Interviewer: An isoleucine on a strand of the acyl-coenzyme A thioesterase THEM4, from a Dehalococcoidia bacterium, offers a hydrophobic foothold right beside a glutamate. A nanobody is modelled against this site.

The target sequence is: MARRRLTRDDLAVETCCFVCDPANEDGLHIEFFLDEEAGRVLAEYTPTSAHEGAPGVIHGGVVGAILDDAMAWAVNVLSGSFGLTRRGEIEYSRIVRPGEPYTVTAWISEIGQHRAATVAELHDAEEHLCCATKAEFSLISHEEARLAFERRTAAGGE

The starting nanobody is: EVQLVESGGGVVQPGRSLRLSCAASGFTFSDYVMHWVRQAPGKGLEWIGNILPTGYTHYNPSLKSLVTISRDDSTNTLYLQMNSLRAEDTAIYYCARSKYVVLPSQLKYFDSWGKGTLVTVSS

Predicted starting complex, target first:
Amino acid sequence: MARRRLTRDDLAVETCCFVCDPANEDGLHIEFFLDEEAGRVLAEYTPTSAHEGAPGVIHGGVVGAILDDAMAWAVNVLSGSFGLTRRGEIEYSRIVRPGEPYTVTAWISEIGQHRAATVAELHDAEEHLCCATKAEFSLISHEEARLAFERRTAAGGE
Amino acid sequence: EVQLVESGGGVVQPGRSLRLSCAASGFTFSDYVMHWVRQAPGKGLEWIGNILPTGYTHYNPSLKSLVTISRDDSTNTLYLQMNSLRAEDTAIYYCARSKYVVLPSQLKYFDSWGKGTLVTVSS
């Protein structure tokens, strides 16, 4: 199955995303890929001890941010719209540990004109489910997103 | 009652273009992902592509350069434009709906199908 790396060229607006933007020096630098045949966004995540909450346990918020970003990528590249997270829930069923490899999968589970329901999951190397998220995104057009979020140059001087 | 009725099939010469329609009724058309699927004689079902409620389209990579899917929510009509038709495009063409964004491997999630329209590409 072909996988395509997702980059800033796939985004309607420029971003300094904490999770995925390689230029954000303080970020996680997670690389996302699209499996176009399956309609799924994929990532690999091997946490470091810098991502811990409790000793030996990766902070649930860090996992949550990665899953949220994966679902946002799915909305952006599969729906043709820019998505803003409205609500979400995360279930943590297995401990995520530093130094261990994990896989992330996200997809759109239902879509309408102005909203999308999404799912994301984190699995360990043995394919056991460690975390699962369901979320709802509000959709706006890429044009609306550019108008709302795009950085501006100084007043007309360019 | 959900109904999907395809039309526009017929005999067409190779290299020509053809536009198929699918008239939808009995549901809120604008809320659904709409799909085109075809079945050539003696072959299995082949997913052609879809169009989302947002207007965004996905296509089978092998057909991407040959087809265009569109929808008109004001008339509850789905369209398939096919260009540069070949003998191998001879098939029964079906429209279908789903709530899911996706995909050829998941045809079981299509909850309603039309009866199909036959396209024969013949010299």
């Amino acid at each position: 199955m072909a996988r395509r790396r997702l980059t800033r060229d796939d985004l309607a607006v420029e971003t300094c995303c904490f999770v995925c933007d390689p230029a954000n020096e303080d970020g996680l630098h997670i690389e996302f890929f699209l499996d176009e045949e399956a309609g799924r966004v994929l990532a690999e995540y091997t946490p470091t001890s810098a991502h811990e909450g409790a000793p030996g346990v990766i902070h649930g918020g860090v996992v949550g941010a990665i899953l949220d970003d994966a679902m946002a990528w799915a909305v952006n590249v599969l729906s043709g719209s820019f998505g803003l997270t409205r609500r979400g829930e995360i279930e943590y069923s297995r401990i995520v540990r530093p130094g261990e490899p994990y896989t992330v999968t996200a997809w759109i589970s239902e879509i309408g004109q102005h909203r999308a329901a999404t799912v994301a999951e984190l699995h360990d190397a043995e394919e056991h489910l460690c975390c699962a998220t369901k979320a709802e995104f509000s959709l706006i057009s890429h044009e609306e997103a550019r108008l709302a979020f795009e950085r501006r140059t100084a007043a007309g001087g360019e | 009652e959900v109904q999907l009725v395809e039309s526009g099939g017929g005999v067409v010469q190779p290299g020509r273009s053809l536009r198929l329609s699918c008239a939808a009724s009995g549901f809120t058309f604008s809320d659904y992902v709409m799909h085109w699927v075809r079945q050539a004689p003696g072959k299995g079902l082949e997913w052609i592509g879809n169009i989302l409620p947002t207007g965004y389209t996905h296509y089978n990579p092998s057909l991407k350069s040959l087809v265009t899917i569109s929808r008109d929510d004001s008339t509850n009509t789905l369209y398939l434009q096919m260009n540069s038709l070949r003998a191998e495009d001879t098939a029964i063409y079906y429209c279908a709906r789903s709530k899911y964004v996706v995909l050829p491997s998941q045809l079981k999630y299509f909850d309603s199908w039309g009866k199909g329209t036959l396209v024969t590409v013949s010299s």

How do they meet?

Designer: That isoleucine is the target's I111, touched by the binder's L52 and P53 in CDR2, while CDR3 runs along the same strand. Every structure and outcome here is a computed prediction, with no laboratory measurement behind it. Numbering is sequential along each chain and follows no antibody scheme.

Interviewer: What does the first step, T54P in CDR2, do?

Designer: Predicted affinity falls sharply. The threonine hydrogen-bonds to the backbone of target S79, whereas the proline variant has no reliable placement. Proline lacks the hydroxyl and restricts the loop's backbone, and either could matter.

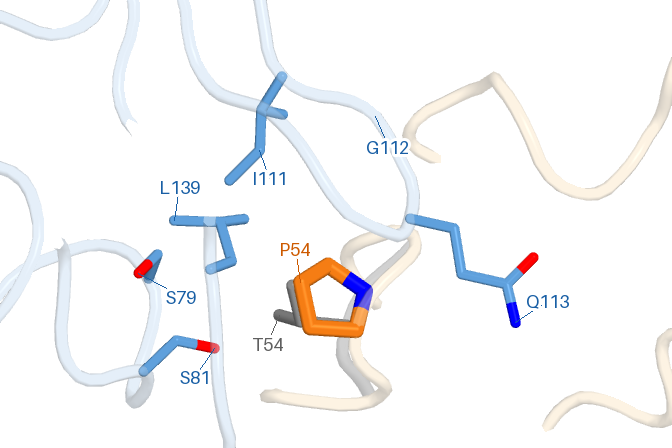
T54P, with the old side chain gray, the new one orange, and target residues including S79, I111 and Q113 blue. Here and below, any dashes link polar atoms that lie close in one sampled model; the text follows the consensus of the predictions, so the two can differ.

Interviewer: And V102K, in CDR3?

Designer: The modelled interaction gets weaker. The valine has no consistent target partner and the lysine variant's position is uncertain, so contacts leave this unexplained.

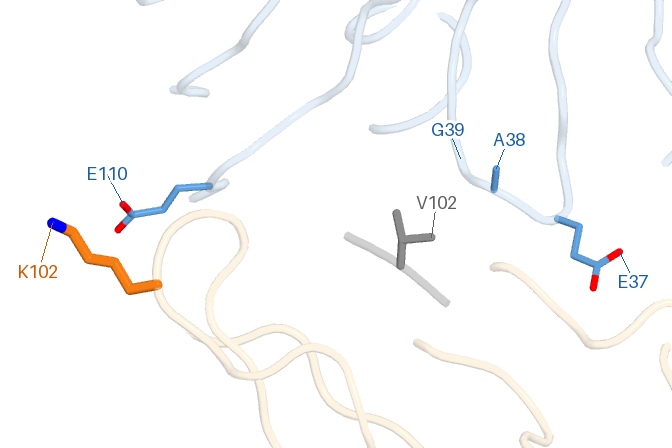
V102K laid onto the earlier design's pose, near target E37, A38, G39 and E110.

Interviewer: What about Y56R in CDR2?

Designer: It is predicted to be damaging. The tyrosine lies against target L78, S79 and G80, at the end of a helix, and with arginine no clear arrangement emerges. A flat ring probably covers that patch better than a flexible, charged chain.

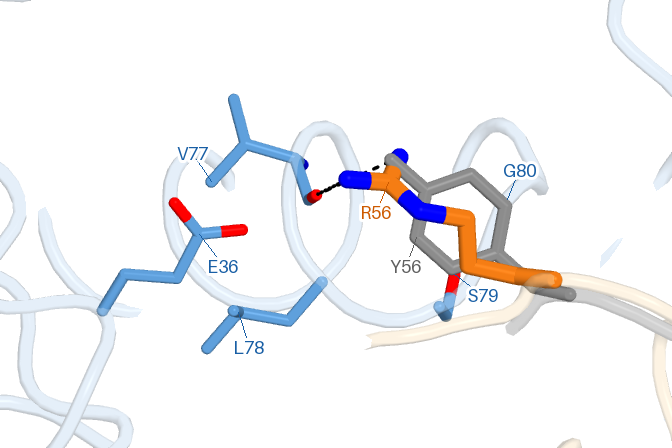
Y56R beside target L78, S79 and G80.

Interviewer: How does V33M in CDR1 fare?

Designer: Predicted affinity falls. The valine only grazes target I111, and the methionine variant cannot be placed with confidence. There may be too little room for a longer side chain.

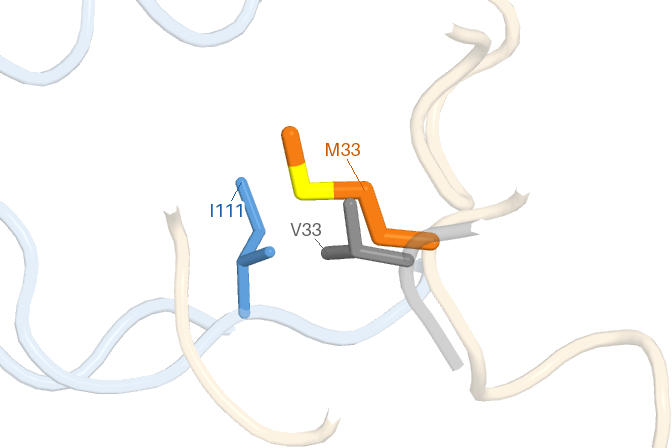
V33M beside target I111.

Interviewer: What happens with P53H in CDR2?

Designer: The modelled interaction gets much weaker. Proline rests on target I111, G112 and Q113, where the strand becomes a loop. Histidine leaves the complex ill-defined, perhaps because its larger, polar ring fits that spot poorly.

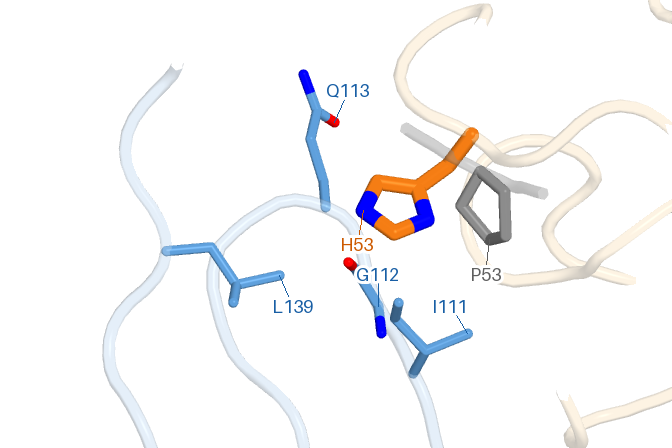
P53H among target I111, G112, Q113 and L139.

Interviewer: And V101D in CDR3?

Designer: That is predicted to be strongly deleterious. Valine sits against target I108, while aspartate yields no dependable pose. Burying a charge against a hydrophobic side chain is a likely cost.

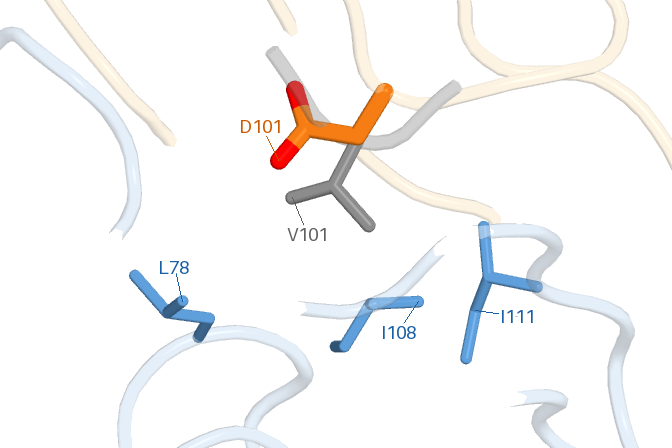
V101D near target L78, I108 and I111.

Interviewer: What does V102M do?

Designer: It is predicted to be neutral, so the starting design remains the running best. Where valine had no stable contact, methionine reaches target G39, but binder L103 loses its contact with target E37. Since lysine fared worse, this position may accept length more readily than positive charge.

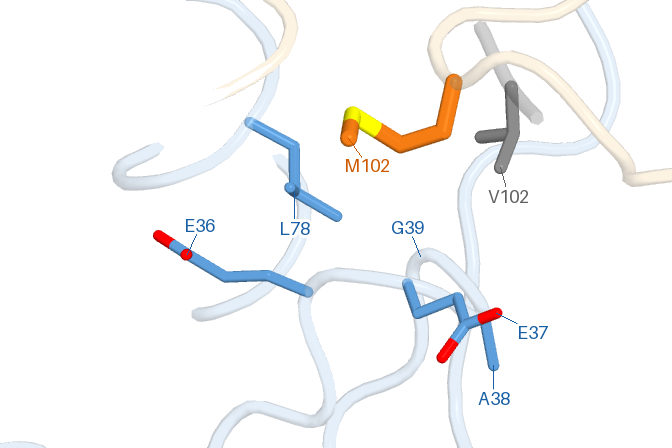
V102M near target E37, A38 and G39.

Interviewer: How about L52Y in CDR2?

Designer: Predicted affinity falls steeply. Leucine nestles against target S79 and I111, and the tyrosine variant finds no convincing fit. I infer that the space suits a branched aliphatic group better than a bulky ring.

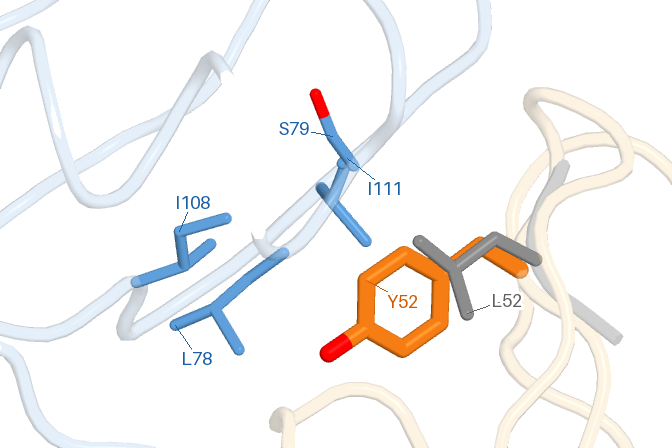
L52Y among target L78, S79, I108 and I111.

Interviewer: What comes of T54L?

Designer: The substitution is predicted to be very damaging. Leucine cannot make threonine's side-chain hydrogen bond to target S79, and the binder's placement becomes doubtful. Both replacements here remove the hydroxyl, which suggests that this bond matters, though shape may contribute too.

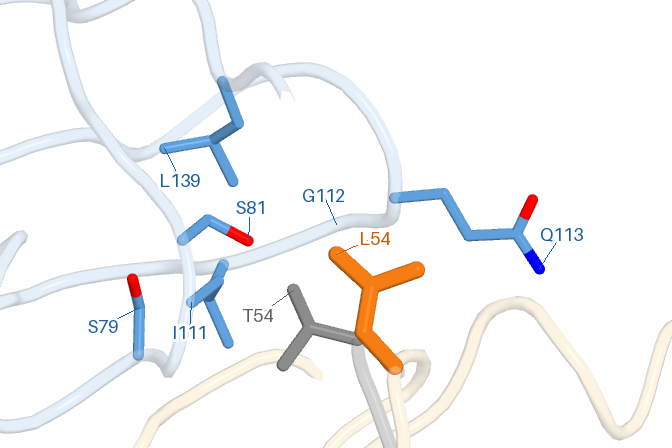
T54L near target S79, S81, I111 and Q113.

Interviewer: And V101R?

Designer: The modelled interaction gets far weaker. Valine's contact with target I108 gives way to an unresolved interface. With both charges faring badly, the position seems to call for a compact, nonpolar residue.

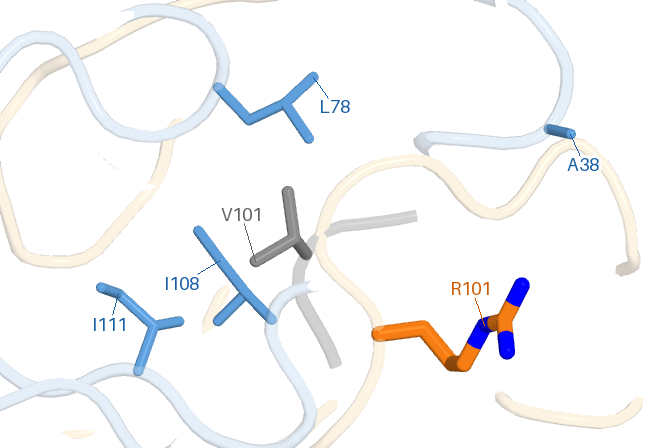
V101R near target A38, L78, I108 and I111.

Interviewer: What about P53G?

Designer: There is a large fall in predicted affinity. Glycine removes the ring that met target I111 through Q113, and no trustworthy pose remains. Taken with histidine, this suggests that proline supplies both a snug shape and a stiff loop.

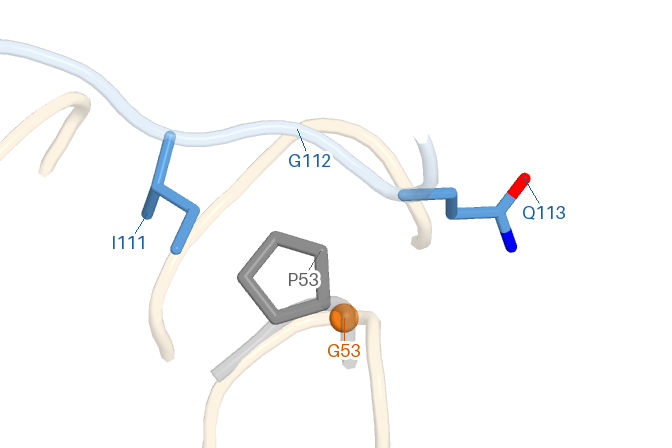
P53G laid onto the earlier design's pose, beside target I111, G112 and Q113.

Interviewer: How does L103Y in CDR3 fare?

Designer: It is predicted to be tolerated, with no real gain, and is not kept. Leucine touches target E37 and A38, while tyrosine shifts to E36 and E37, apparently an even trade along that loop.

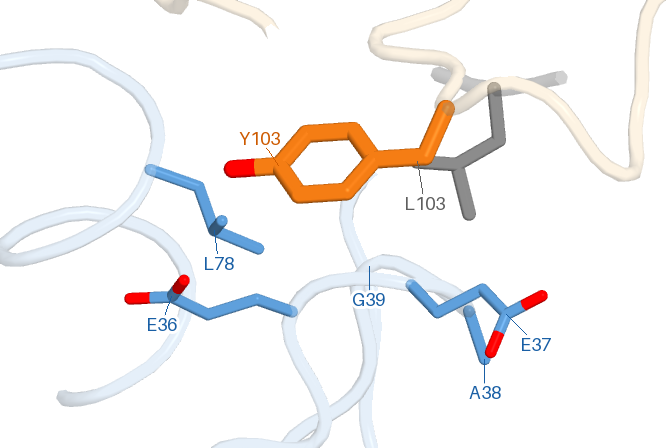
L103Y beside target E36, E37 and A38.

Interviewer: And P104R, also in CDR3?

Designer: Predicted affinity rises, making this the running best. Proline had no lasting contact. Arginine lies against target E37, forms a salt bridge with it and adds a hydrogen bond between their backbones.

Elsewhere, binder V101 and S105 gain backbone hydrogen bonds with target I108 and E37, respectively. Contact with target Q113 passes from binder P53 to T54, and binder L103 leaves target E37. The positive charge plausibly suits this acidic loop, but removing proline also frees a backbone NH, and this step cannot separate the two effects.

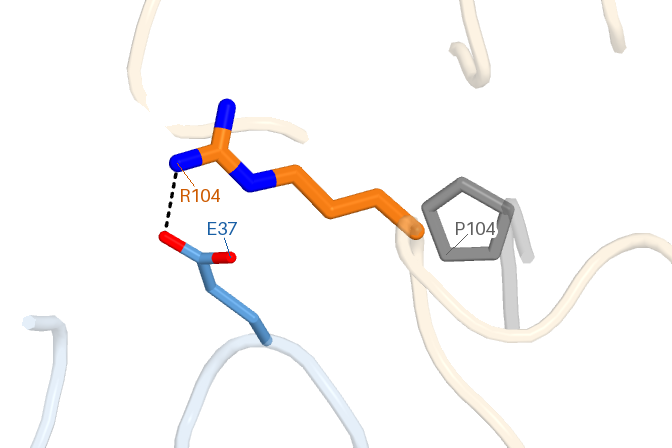
P104R beside target E37.

Interviewer: With that carried forward, what does Y109Q in the binder's CDR3 do?

Designer: It is predicted to be deleterious. Tyrosine just brushes target R40, and glutamine holds no contact. Binder V101 loses its backbone bond to target I108, and binder S105 loses a hydrogen bond to the backbone of target A38. The ring may help support CDR3's shape.

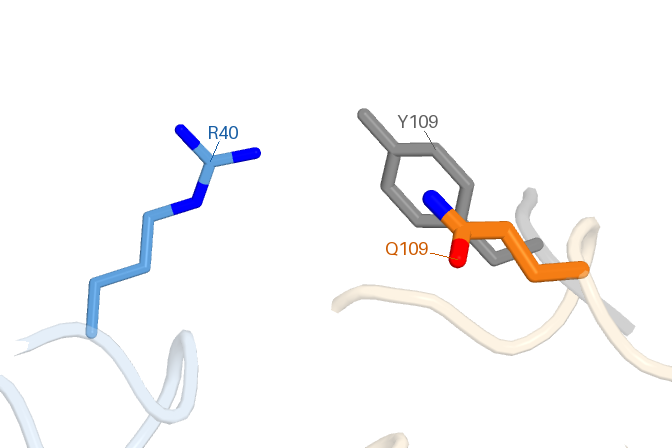
Y109Q near target R40.

Interviewer: And K108H, next door in the binder?

Designer: The modelled interaction gets weaker. Neither side chain steadily engages the target. However, binder S105 loses its bond to target A38, and contact with target Q113 reverts from binder T54 to P53, so the effect is probably indirect.

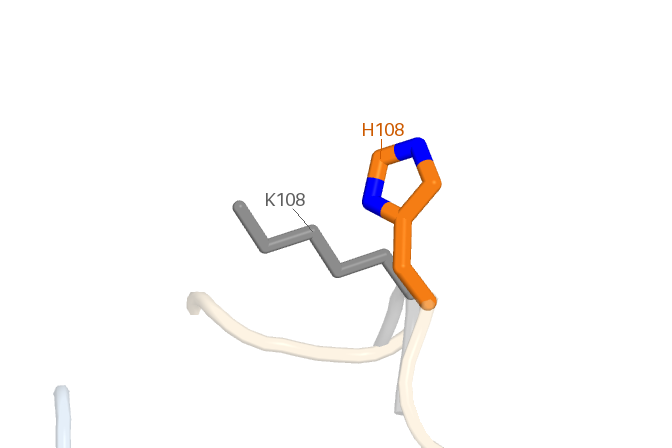
K108H, with no target residue close enough to be drawn.

Interviewer: What about D31S in CDR1?

Designer: It is predicted to be beneficial and joins P104R in the running best. Aspartate and serine both merely skim target I111, so contacts do not explain the gain. Removing a negative charge when facing a glutamate-rich site is one possibility.

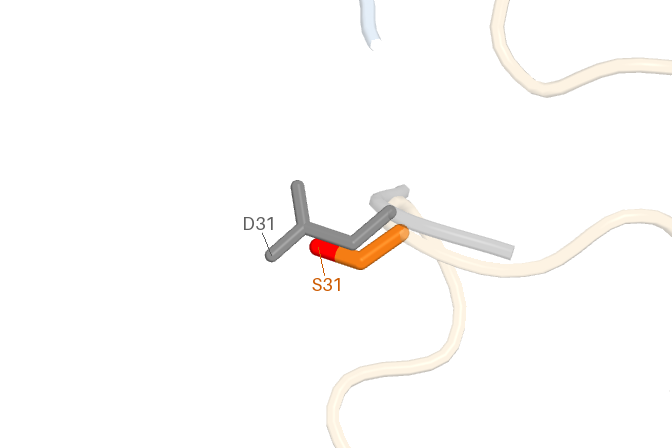
D31S, with no target residue close enough to be drawn.

Interviewer: How does Y100G in CDR3 fare?

Designer: Predicted affinity rises, and the substitution is kept. Tyrosine leaned on target S109, whereas glycine hydrogen-bonds to it, backbone to backbone. Binder K99 gains a backbone bond with target I111 and recovers the salt bridge to target E110 seen in the starting design. Glycine's small size and flexibility probably let CDR3 line up with the target strand.

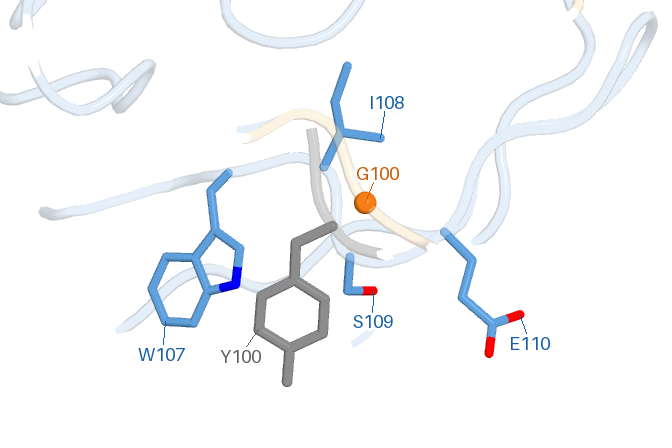
Y100G beside target W107, I108, S109 and E110.

Interviewer: Which design is best overall?

Designer: D31S+Y100G+P104R. Its modelled interaction is far stronger than the starting design's, and its interface is confidently predicted.

Its sequence is: EVQLVESGGGVVQPGRSLRLSCAASGFTFSSYVMHWVRQAPGKGLEWIGNILPTGYTHYNPSLKSLVTISRDDSTNTLYLQMNSLRAEDTAIYYCARSKGVVLRSQLKYFDSWGKGTLVTVSS

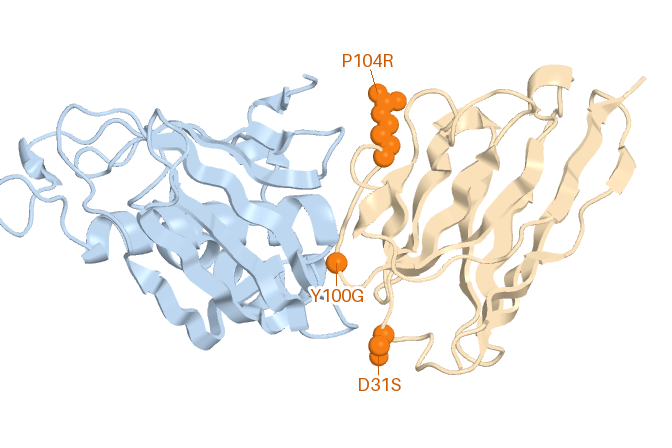
The whole final complex, with the target pale blue, the binder pale orange and the side chains that differ from the start as orange spheres.

Interviewer: So what does this target want from a binder?

Designer: In CDR2, the predictions favor a close fit: aliphatic L52 and rigid P53 against target I111, the T54 hydroxyl on the backbone of target S79, and aromatic Y56 over target L78 through G80. Binder H58 also bonds to the backbone of target L78, though no step tests it.

In CDR3, they favor backbone pairing with the target strand, through positive K99 beside target E110, glycine at 100, and nonpolar V101 on target I108. Arginine at 104 and the neighboring S105 then hold target E37. In CDR1, serine is preferred to aspartate at 31.

Binder positions 102 and 103 allow some latitude, accepting methionine and tyrosine respectively. The predictions discourage charge at binder position 101, lysine at 102, arginine at 56, extra bulk at 33 or 52, and loss of P53 or T54. They also favor keeping binder K108 and Y109, which seem to matter despite making little or no contact.